Substitutions in a minibinder against a STAS domain-containing protein

The target was a STAS domain-containing protein from unclassified Candidatus Rokubacteria.

Target sequence: MPWTLEPGRDAVRLTLSEQVDVVEAADLHRVLTELVHDRRGVAIDMSACAAIDCTTLQLLLAFRHARASGGASTTVTVAPGPVADTLRRLGLQALIGARA

Starting binder sequence: SYARYVIFDDEFIKWFEENYKEFKKAYPDRDSSLAKKLLELLKKNNKAFREYVENPDDEKLREEVFRLNKELNSIFSIDDDSLRKFFEIVAENF

Predicted structure:
């Protein structure tokens, strides 16, 4: 399984596995599609991910855009390391949640 | 009959194109060729991936998505200030 889903009363947590590539992207697309209209906040935890490929990044961008259009919150958490560095290099650090 | 789904839809691509137009207006003197190539590849990947998820056992569709993903990853590996400025606009417009 490339992800685990922890539904709660007010929020849903989607934890991505260490490796999500193009083969697993169809399954990730399916779960994101099921969540896109969920009224709860969605927290995507990528802290276990060692890398991010473009299809996964495109899925996350599209998902966040679609949920924002419906006024629903989406947060993305990454660990310090290669994914965070890639997002910062690309100028997408705002995609990850800022901790106060 | 059952709708294919929203997160790789035409509206996301249109929204991404609007961000590209905003980038070009904000930075008219910057080289936009890499950002434009990225946009065109995202459009192709959006279509290819939508077909692939409906037929995940189709090897031809899988190979096309792999090929597009490889092209996209090569662009994402480039440290390019203009591409970074484009994505900063994308991130601001969520």
């Amino acid at each position: 399984m490339p992800w685990t889903l922890e539904p709660g009363r007010d929020a849903v947590r989607l934890t991505l596995s260490e490796q999500v590539d193009v083969v697993e992207a169809a399954d990730l697309h399916r779960v994101l599609t099921e969540l896109v209209h969920d009224r709860r906040g969605v927290a995507i935890d990528m802290s276990a991910c060692a890398a991010i490929d473009c299809t996964t990044l495109q899925l996350l961008l599209a998902f966040r855009h679609a949920r924002a259009s419906g006024g629903a919150s989406t947060t993305v958490t990454v660990a310090p390391g290669p994914v965070a560095d890639t997002l910062r290099r690309l100028g997408l650090q705002a995609l990850i949640g800022a901790r106060a | 009959s059952y709708a294919r789904y929203v997160i790789f839809d035409d509206e996301f691509i249109k929204w991404f194109e609007e961000n590209y137009k905003e980038f070009k207006k904000a930075y008219p003197d910057r080289d936009s060729s890499l950002a434009k190539k990225l946009l065109e590849l995202l459009k192709k990947n959006n279509k290819a991936f939508r077909e692939y998820v409906e037929n995940p056992d189709d090897e031809k569709l899988r190979e096309e998505v792999f090929r597009l993903n490889k092209e996209l990853n090569s662009i994402f590996s480039i440290d390019d200030d203009s591409l970074r400025k484009f994505f900063e606009i994308v991130a601001e417009n969520f």

All structures and outcomes below were computed, and none was confirmed by experiment.

Design 1. Changing Phe49 to Leu in the binder's second helix left predicted binding essentially unchanged. The phenylalanine had rested against the target's Ala25, His29 and Thr55, whereas leucine reached only Thr55. A smaller hydrophobic side chain apparently sufficed here. The starting design remained the incumbent, the best design so far.

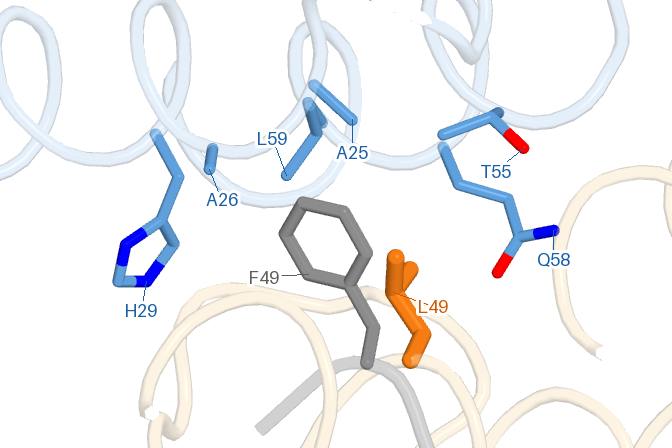
Phe49 to Leu near target Ala25, His29 and Thr55, with the old side chain gray, the new one orange and target residues blue. The close-ups each come from a single predicted structure, whose polar contacts are dashed; only those that persist from model to model count as bonds in the text.

Design 2. Asp9 to Leu in the first helix, together with Asp81 to Glu in the fourth, improved predicted binding. Asp9 had made no stable target contact, but leucine packed against the target's His29, and neighboring Phe8 gained target Val36 and Phe63 while losing Gln58. Position 81 contacted the target in neither form. Added nonpolar packing is a plausible cause, although the substitutions were not separated. Both were carried forward in the new incumbent.

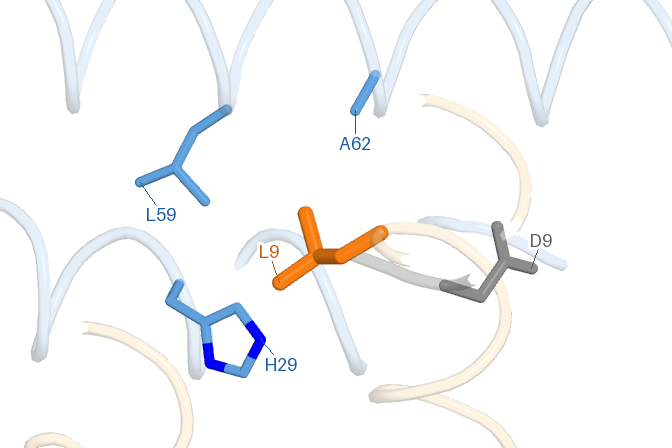
Asp9 to Leu, with target His29, Leu59 and Ala62.

Design 3. With Tyr5 to Phe in the first helix and Leu72 to Phe in the third, the binder was predicted to bind worse. Position 5 lost its hydroxyl and shifted from target Thr33 to His29, while position 72 stayed against target Cys54. The binder's Leu9 lost His29 and its Phe76 lost Cys54, so either substitution may have displaced a neighbor. Neither was kept.

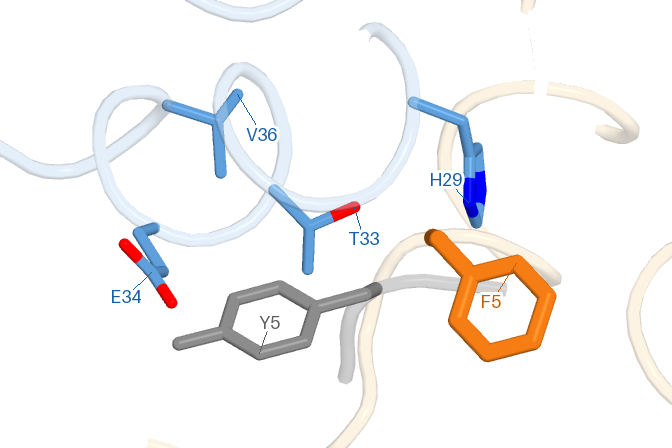
Tyr5 to Phe, with target His29, Thr33 and Val36.

Design 4. Phe12 to Val, in the first helix, greatly reduced predicted binding. The ring had spanned Leu61, Ala62 and His65 on a target helix, but valine only grazed Gln58 and Leu61. The binder's Trp15 also lost target His65. The short, branched side chain probably could not reproduce the ring's fit, and Phe12 was retained.

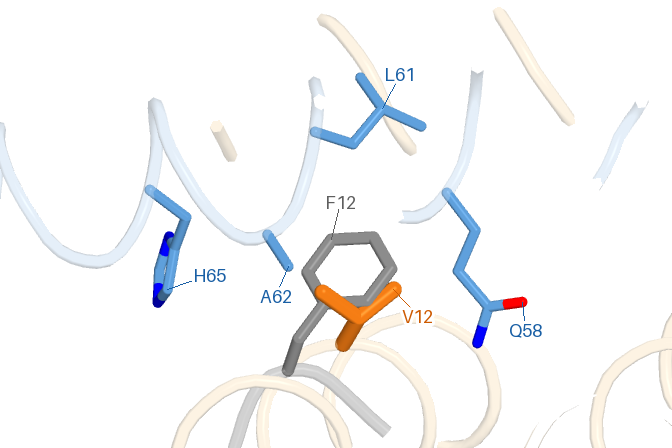
Phe12 to Val, with target Gln58, Leu61, Ala62 and His65.

Design 5. Phe76 to Ile, in the third helix, was expected to enhance affinity. Isoleucine gave up target Leu57 but preserved packing with Cys54 and Leu90 and a backbone hydrogen bond to Arg89. Elsewhere, the binder's Arg84 gained a hydrogen bond to the target's Arg89 backbone, and binder Asn73 and Glu88 gained contacts with target Asp53 and Gly91, respectively. The smaller hydrophobic residue may have let this region settle closer. This design became the incumbent.

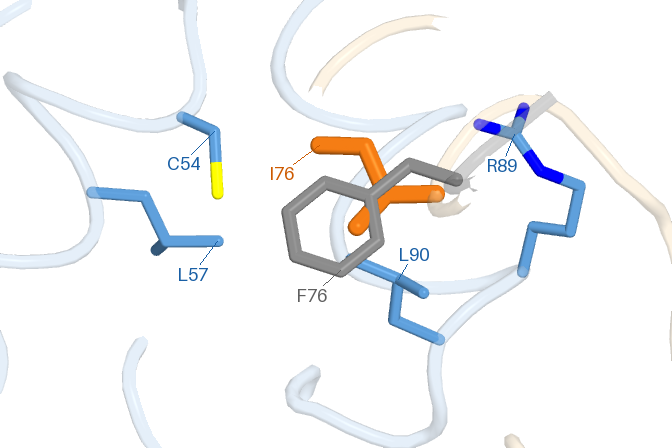
Phe76 to Ile, with target Cys54, Leu57, Arg89 and Leu90.

Design 6. Combining Asn73 to Gln in the third helix with Ile78 to Gln in the following loop gave weaker predicted binding. Asn73 had lain against target Asp53 and hydrogen-bonded to the Cys54 backbone; the longer glutamine merely packed against Cys54. The binder's Asn69 also lost its hydrogen bond to Asp53. Position 78 only brushed target Arg89 in either form. Disrupted hydrogen bonding was a likely cause, though neither substitution was isolated, and both were discarded.

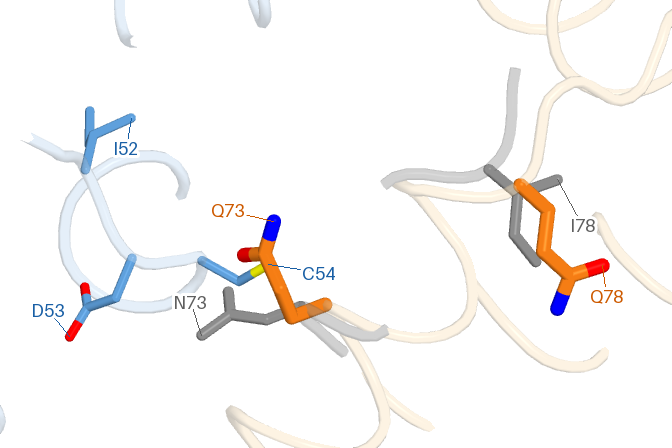
Asn73 to Gln and Ile78 to Gln, with target Ile52, Asp53 and Cys54.

Design 7. Ile13 to Arg in the first helix, paired with Phe94 to Met at the binder's C-terminus, was far inferior by the score. Ile13 had lightly touched target Gln58, and arginine found no lasting contact. Phe94 had covered target Leu61, Arg64 and His65, whereas methionine lay against Gly91, Leu92, Ala94 and Leu95. Binder Phe8 and Phe12 also lost contacts, suggesting a wider shift that could not be assigned to either substitution. The incumbent stood.

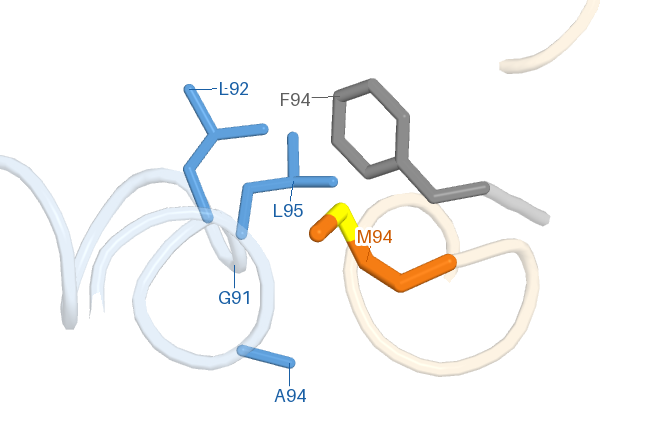
Phe94 to Met, with the old binder superimposed on the new pose and target Gly91, Leu92, Ala94 and Leu95 drawn.

Design 8. Predicted binding was much weaker after Phe12 to Leu. Leucine still packed against target Leu61 and Ala62 and added Gln58, but it missed His65. The binder's Leu42 also lost its packing and backbone hydrogen bond with Gln58. Hydrophobic character alone therefore seemed insufficient at position 12, and the substitution was rejected.

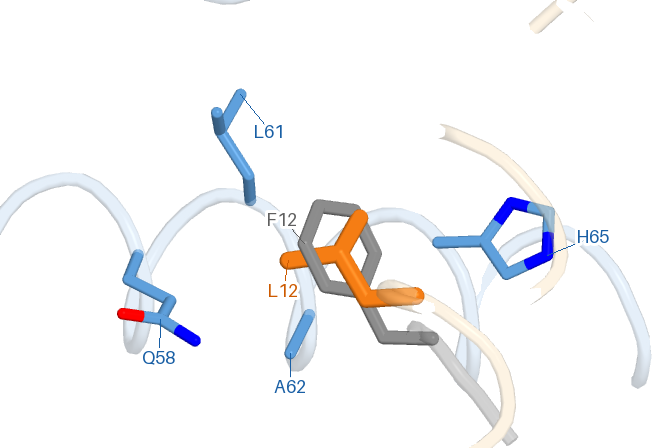
Phe12 to Leu, with target Gln58, Leu61, Ala62 and His65.

Design 9. Asn46 to Val, in the second helix, was expected to reduce affinity. Both residues made only marginal contact with target Gln58, although binder Leu42 lost its backbone hydrogen bond to that residue and Phe12 lost target His65. Valine has no side-chain hydrogen-bonding group and is branched close to the backbone, which may suit this polar site poorly. Asn46 stayed.

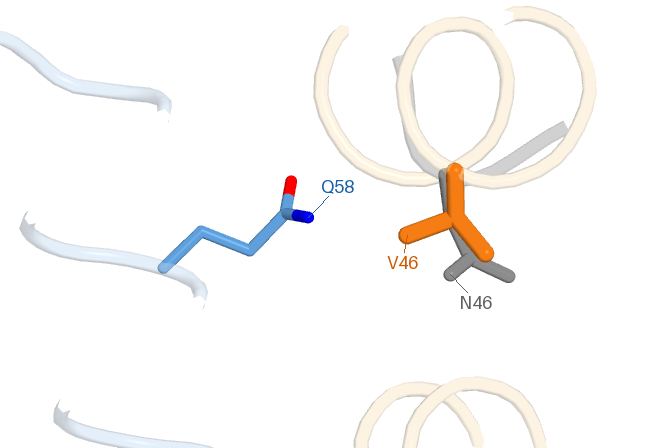
Asn46 to Val, with target Gln58.

Design 10. Ser77 to Thr, at the end of the third helix, reduced predicted binding. Serine and threonine each just grazed target Arg89, and the only contact lost was between binder Glu88 and target Gly91. The contacts offered no clear explanation for the cost of the added methyl group. The incumbent was retained.

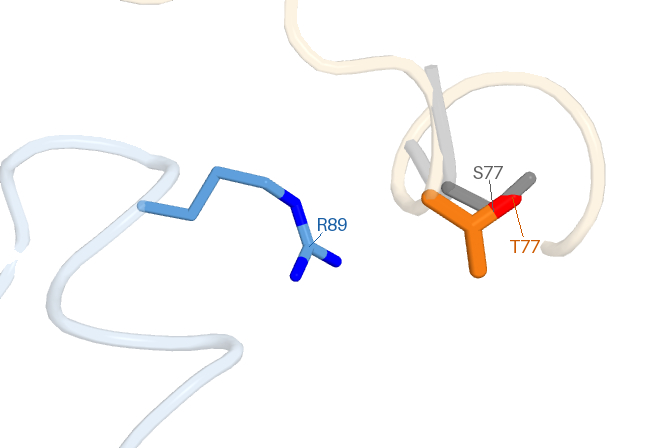
Ser77 to Thr, with target Arg89.

Design 11. The design carrying Leu72 to Tyr was predicted to bind much worse and was dropped. Tyrosine kept leucine's contact with target Cys54 and added Asp53, but binder Phe8, Leu9 and Phe12 each lost a contact in the first helix. A bulky ring here may have shifted the binder on the target, an interpretation also consistent with Phe72 in design 3.

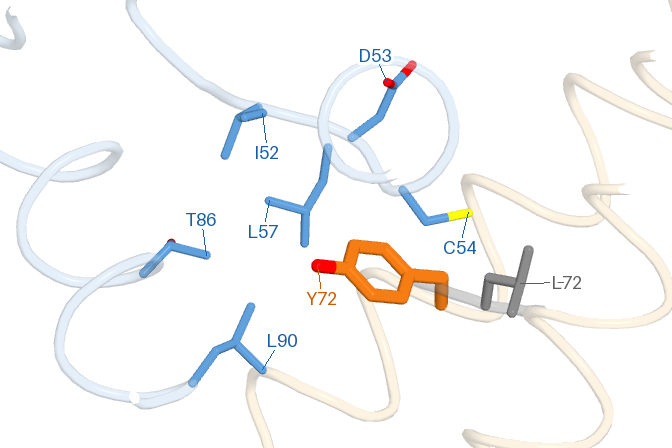
Leu72 to Tyr, with target Asp53, Cys54, Leu57 and Leu90.

Design 12. Phe12 to Trp was expected to reduce affinity sharply. Tryptophan retained target Leu61, Ala62 and His65 and added Gln58, yet hydrogen bonds from binder Leu42 to target Gln58 and from binder Arg84 to the target's Arg89 backbone disappeared. With smaller and larger replacements both faring badly, the site appeared to select for phenylalanine's particular size and shape. Phe12 was kept.

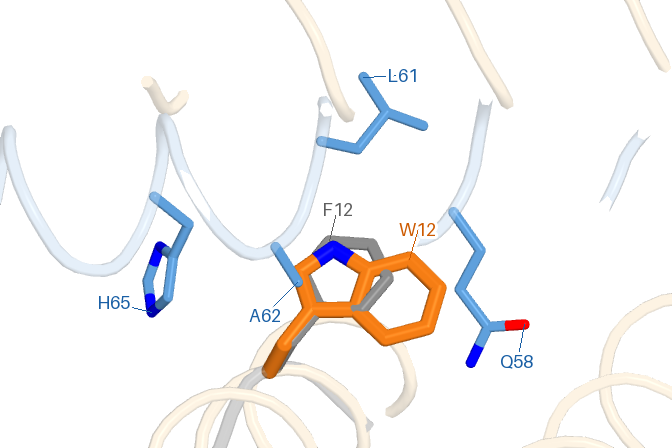
Phe12 to Trp, with target Gln58, Leu61, Ala62 and His65.

Design 13. Phe12 to Ile together with Ile78 to Met made predicted binding far weaker. Of the phenylalanine's three target partners, isoleucine held only Ala62, and binder Phe8 and Leu9 both lost target His29. Methionine, like Ile78 before it, scarcely touched target Arg89. The outcome matched the other replacements of Phe12, although a contribution from Met78 could not be excluded. Neither substitution was adopted.

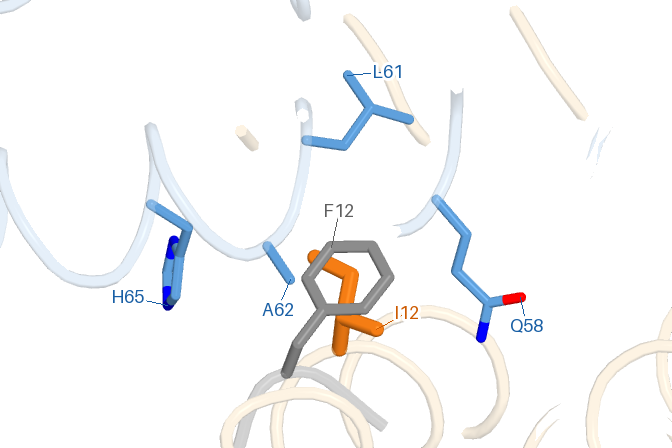
Phe12 to Ile, with target Gln58, Leu61, Ala62 and His65.

Design 14. Predicted binding was about the same with Ser77 to Gly. Glycine remained at the fringe of target Arg89, so the serine hydroxyl appeared dispensable. Binder Arg84 lost its hydrogen bond to the Arg89 backbone without evident cost, which suggested that this loss alone did not explain the declines in other designs. The incumbent kept its place.

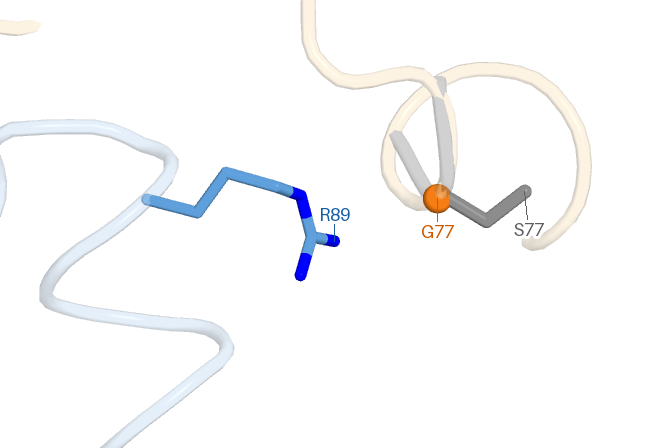
Ser77 to Gly, with target Arg89.

Design 15. Phe94 to Leu made no appreciable difference to predicted binding. Leucine kept target Leu61 but relinquished Arg64 and His65. Binder Phe12 exchanged target His65 for Gln58, and binder Ile78 gained a backbone hydrogen bond to target Arg89. An aromatic ring thus seemed unnecessary at the C-terminus, in contrast to position 12. The substitution was not carried forward.

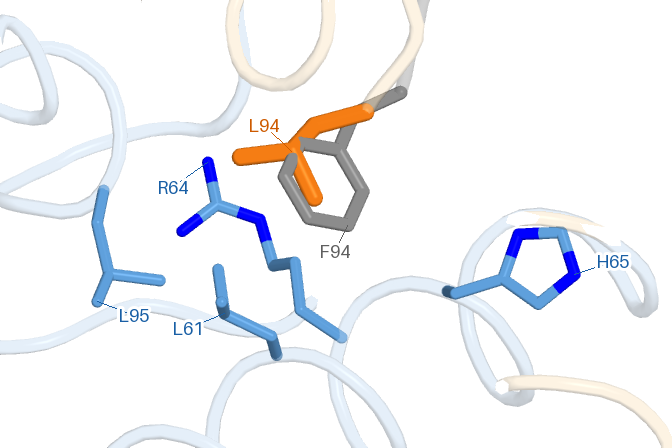
Phe94 to Leu, with target Leu61, Arg64, His65 and Leu95.

Design 16. Asn45 to Asp, in the second helix, gave stronger predicted binding. Asparagine had hydrogen-bonded to target Thr55 and Gln58, while aspartate bonded to Gln58 alone. Around that glutamine, binder Asn46 gained a hydrogen bond and Phe12 gained packing, although Leu42 lost its backbone bond. A carboxylate is a good acceptor for a glutamine amide and may have held Gln58 in a more favorable position. This design became the incumbent.

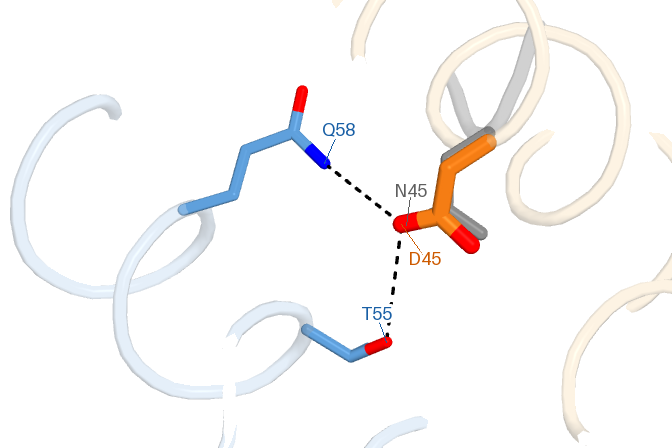
Asn45 to Asp, with target Thr55 and Gln58.

Design 17. Tyr5 to Leu was markedly inferior by the score. Leucine kept tyrosine's packing with target His29 and Thr33 and added a backbone hydrogen bond to His29. Farther away, however, binder Phe12, Leu83 and Arg84 lost target His65, Leu90 and Gly91, respectively. The local contacts did not explain the decline, though tyrosine may have helped set the binder's orientation. Tyr5 was retained.

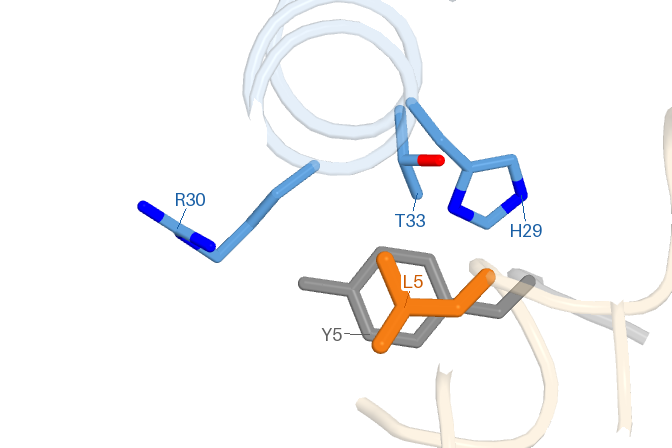
Tyr5 to Leu, with target His29, Arg30 and Thr33.

Design 18. Arg4 to Leu, in the first helix, strongly reduced predicted binding. Arginine had lain against target His37; leucine touched both His37 and Thr33, while binder Val53 lost target His29. These small changes did not account for so large an effect, although a long, charged side chain may better suit this edge of the interface. The incumbent stood.

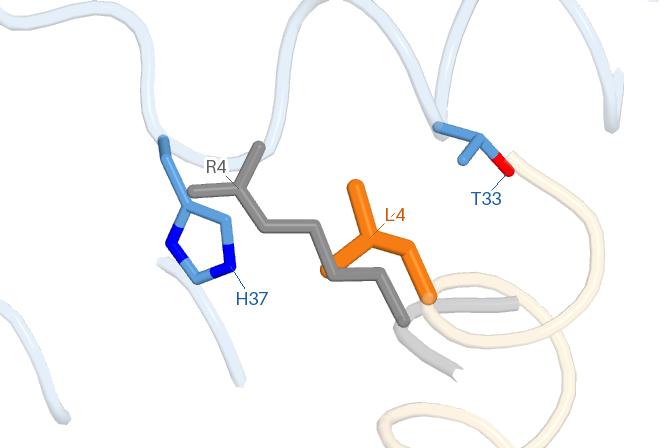
Arg4 to Leu, with target Thr33 and His37.

Design 19. With Asn69 to Leu, in the third helix, the binder was predicted to bind far worse. Asn69 had hydrogen-bonded to target Asp53 and Thr55 and to the backbone of Cys54 and Thr55. Leucine is similar in size, but its side chain can form none of these bonds, so their loss was the probable cause. The modelled placement was too uncertain to assign new contacts, and the substitution was rejected.

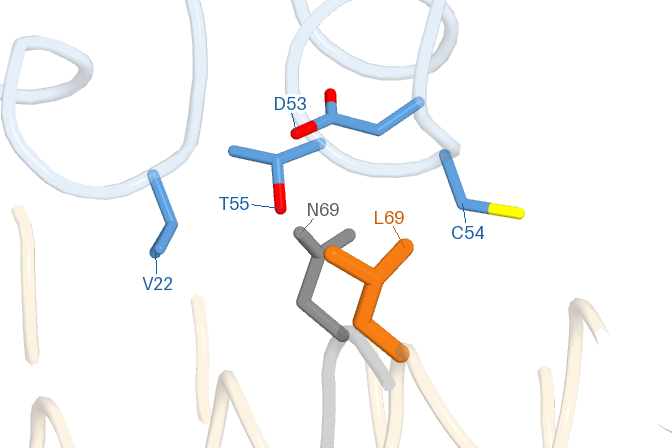
Asn69 to Leu, with target Val22, Asp53, Cys54 and Thr55.

Design 16 was the best overall, carrying Asp9 to Leu, Asn45 to Asp, Phe76 to Ile and Asp81 to Glu. It was predicted to bind far better than the starting design, and its interface was modelled with confidence.

Final binder sequence: SYARYVIFLDEFIKWFEENYKEFKKAYPDRDSSLAKKLLELLKKDNKAFREYVENPDDEKLREEVFRLNKELNSIISIDDESLRKFFEIVAENF

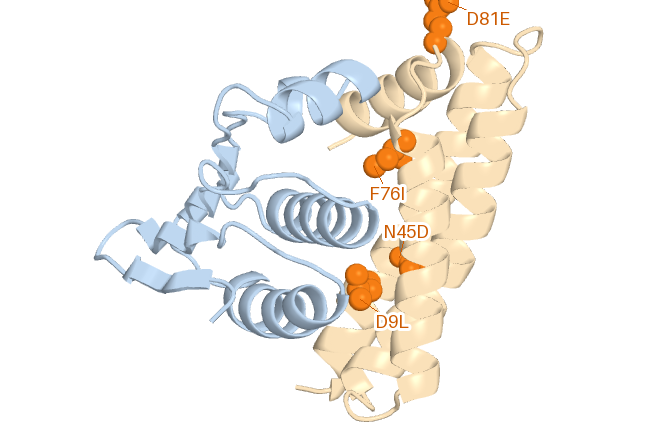
The final complex, with the target pale blue, the binder pale orange and the side chains that differ from the start shown as orange spheres.

For this target, the predictions favored well-fitted hydrophobic packing alongside short polar side chains. The clearest preferences were for phenylalanine at binder position 12, against target Leu61, Ala62 and His65, and asparagine at 69, bonding to target Asp53, Cys54 and Thr55. Asn73 supported the same polar site, while Asp45 and Asn46 suited target Gln58. Beside target Cys54, the aliphatic Leu72 and Ile76 were preferred to aromatic rings. Along target His29, Thr33 and His37, the favored binder residues were Arg4, Tyr5 and Leu9, the last introduced only together with Glu81. Binder Phe8, Trp15 and Phe87 supplied further packing but were never varied.

Positions 49 and 94 tolerated leucine, and 77 tolerated glycine. The predictions argued against resizing Phe12, placing leucine at 4, 5 or 69, and introducing the branched valine at 46 or threonine at 77. Extra contacts at a substituted position were no guarantee of stronger predicted binding, particularly when contacts were lost elsewhere.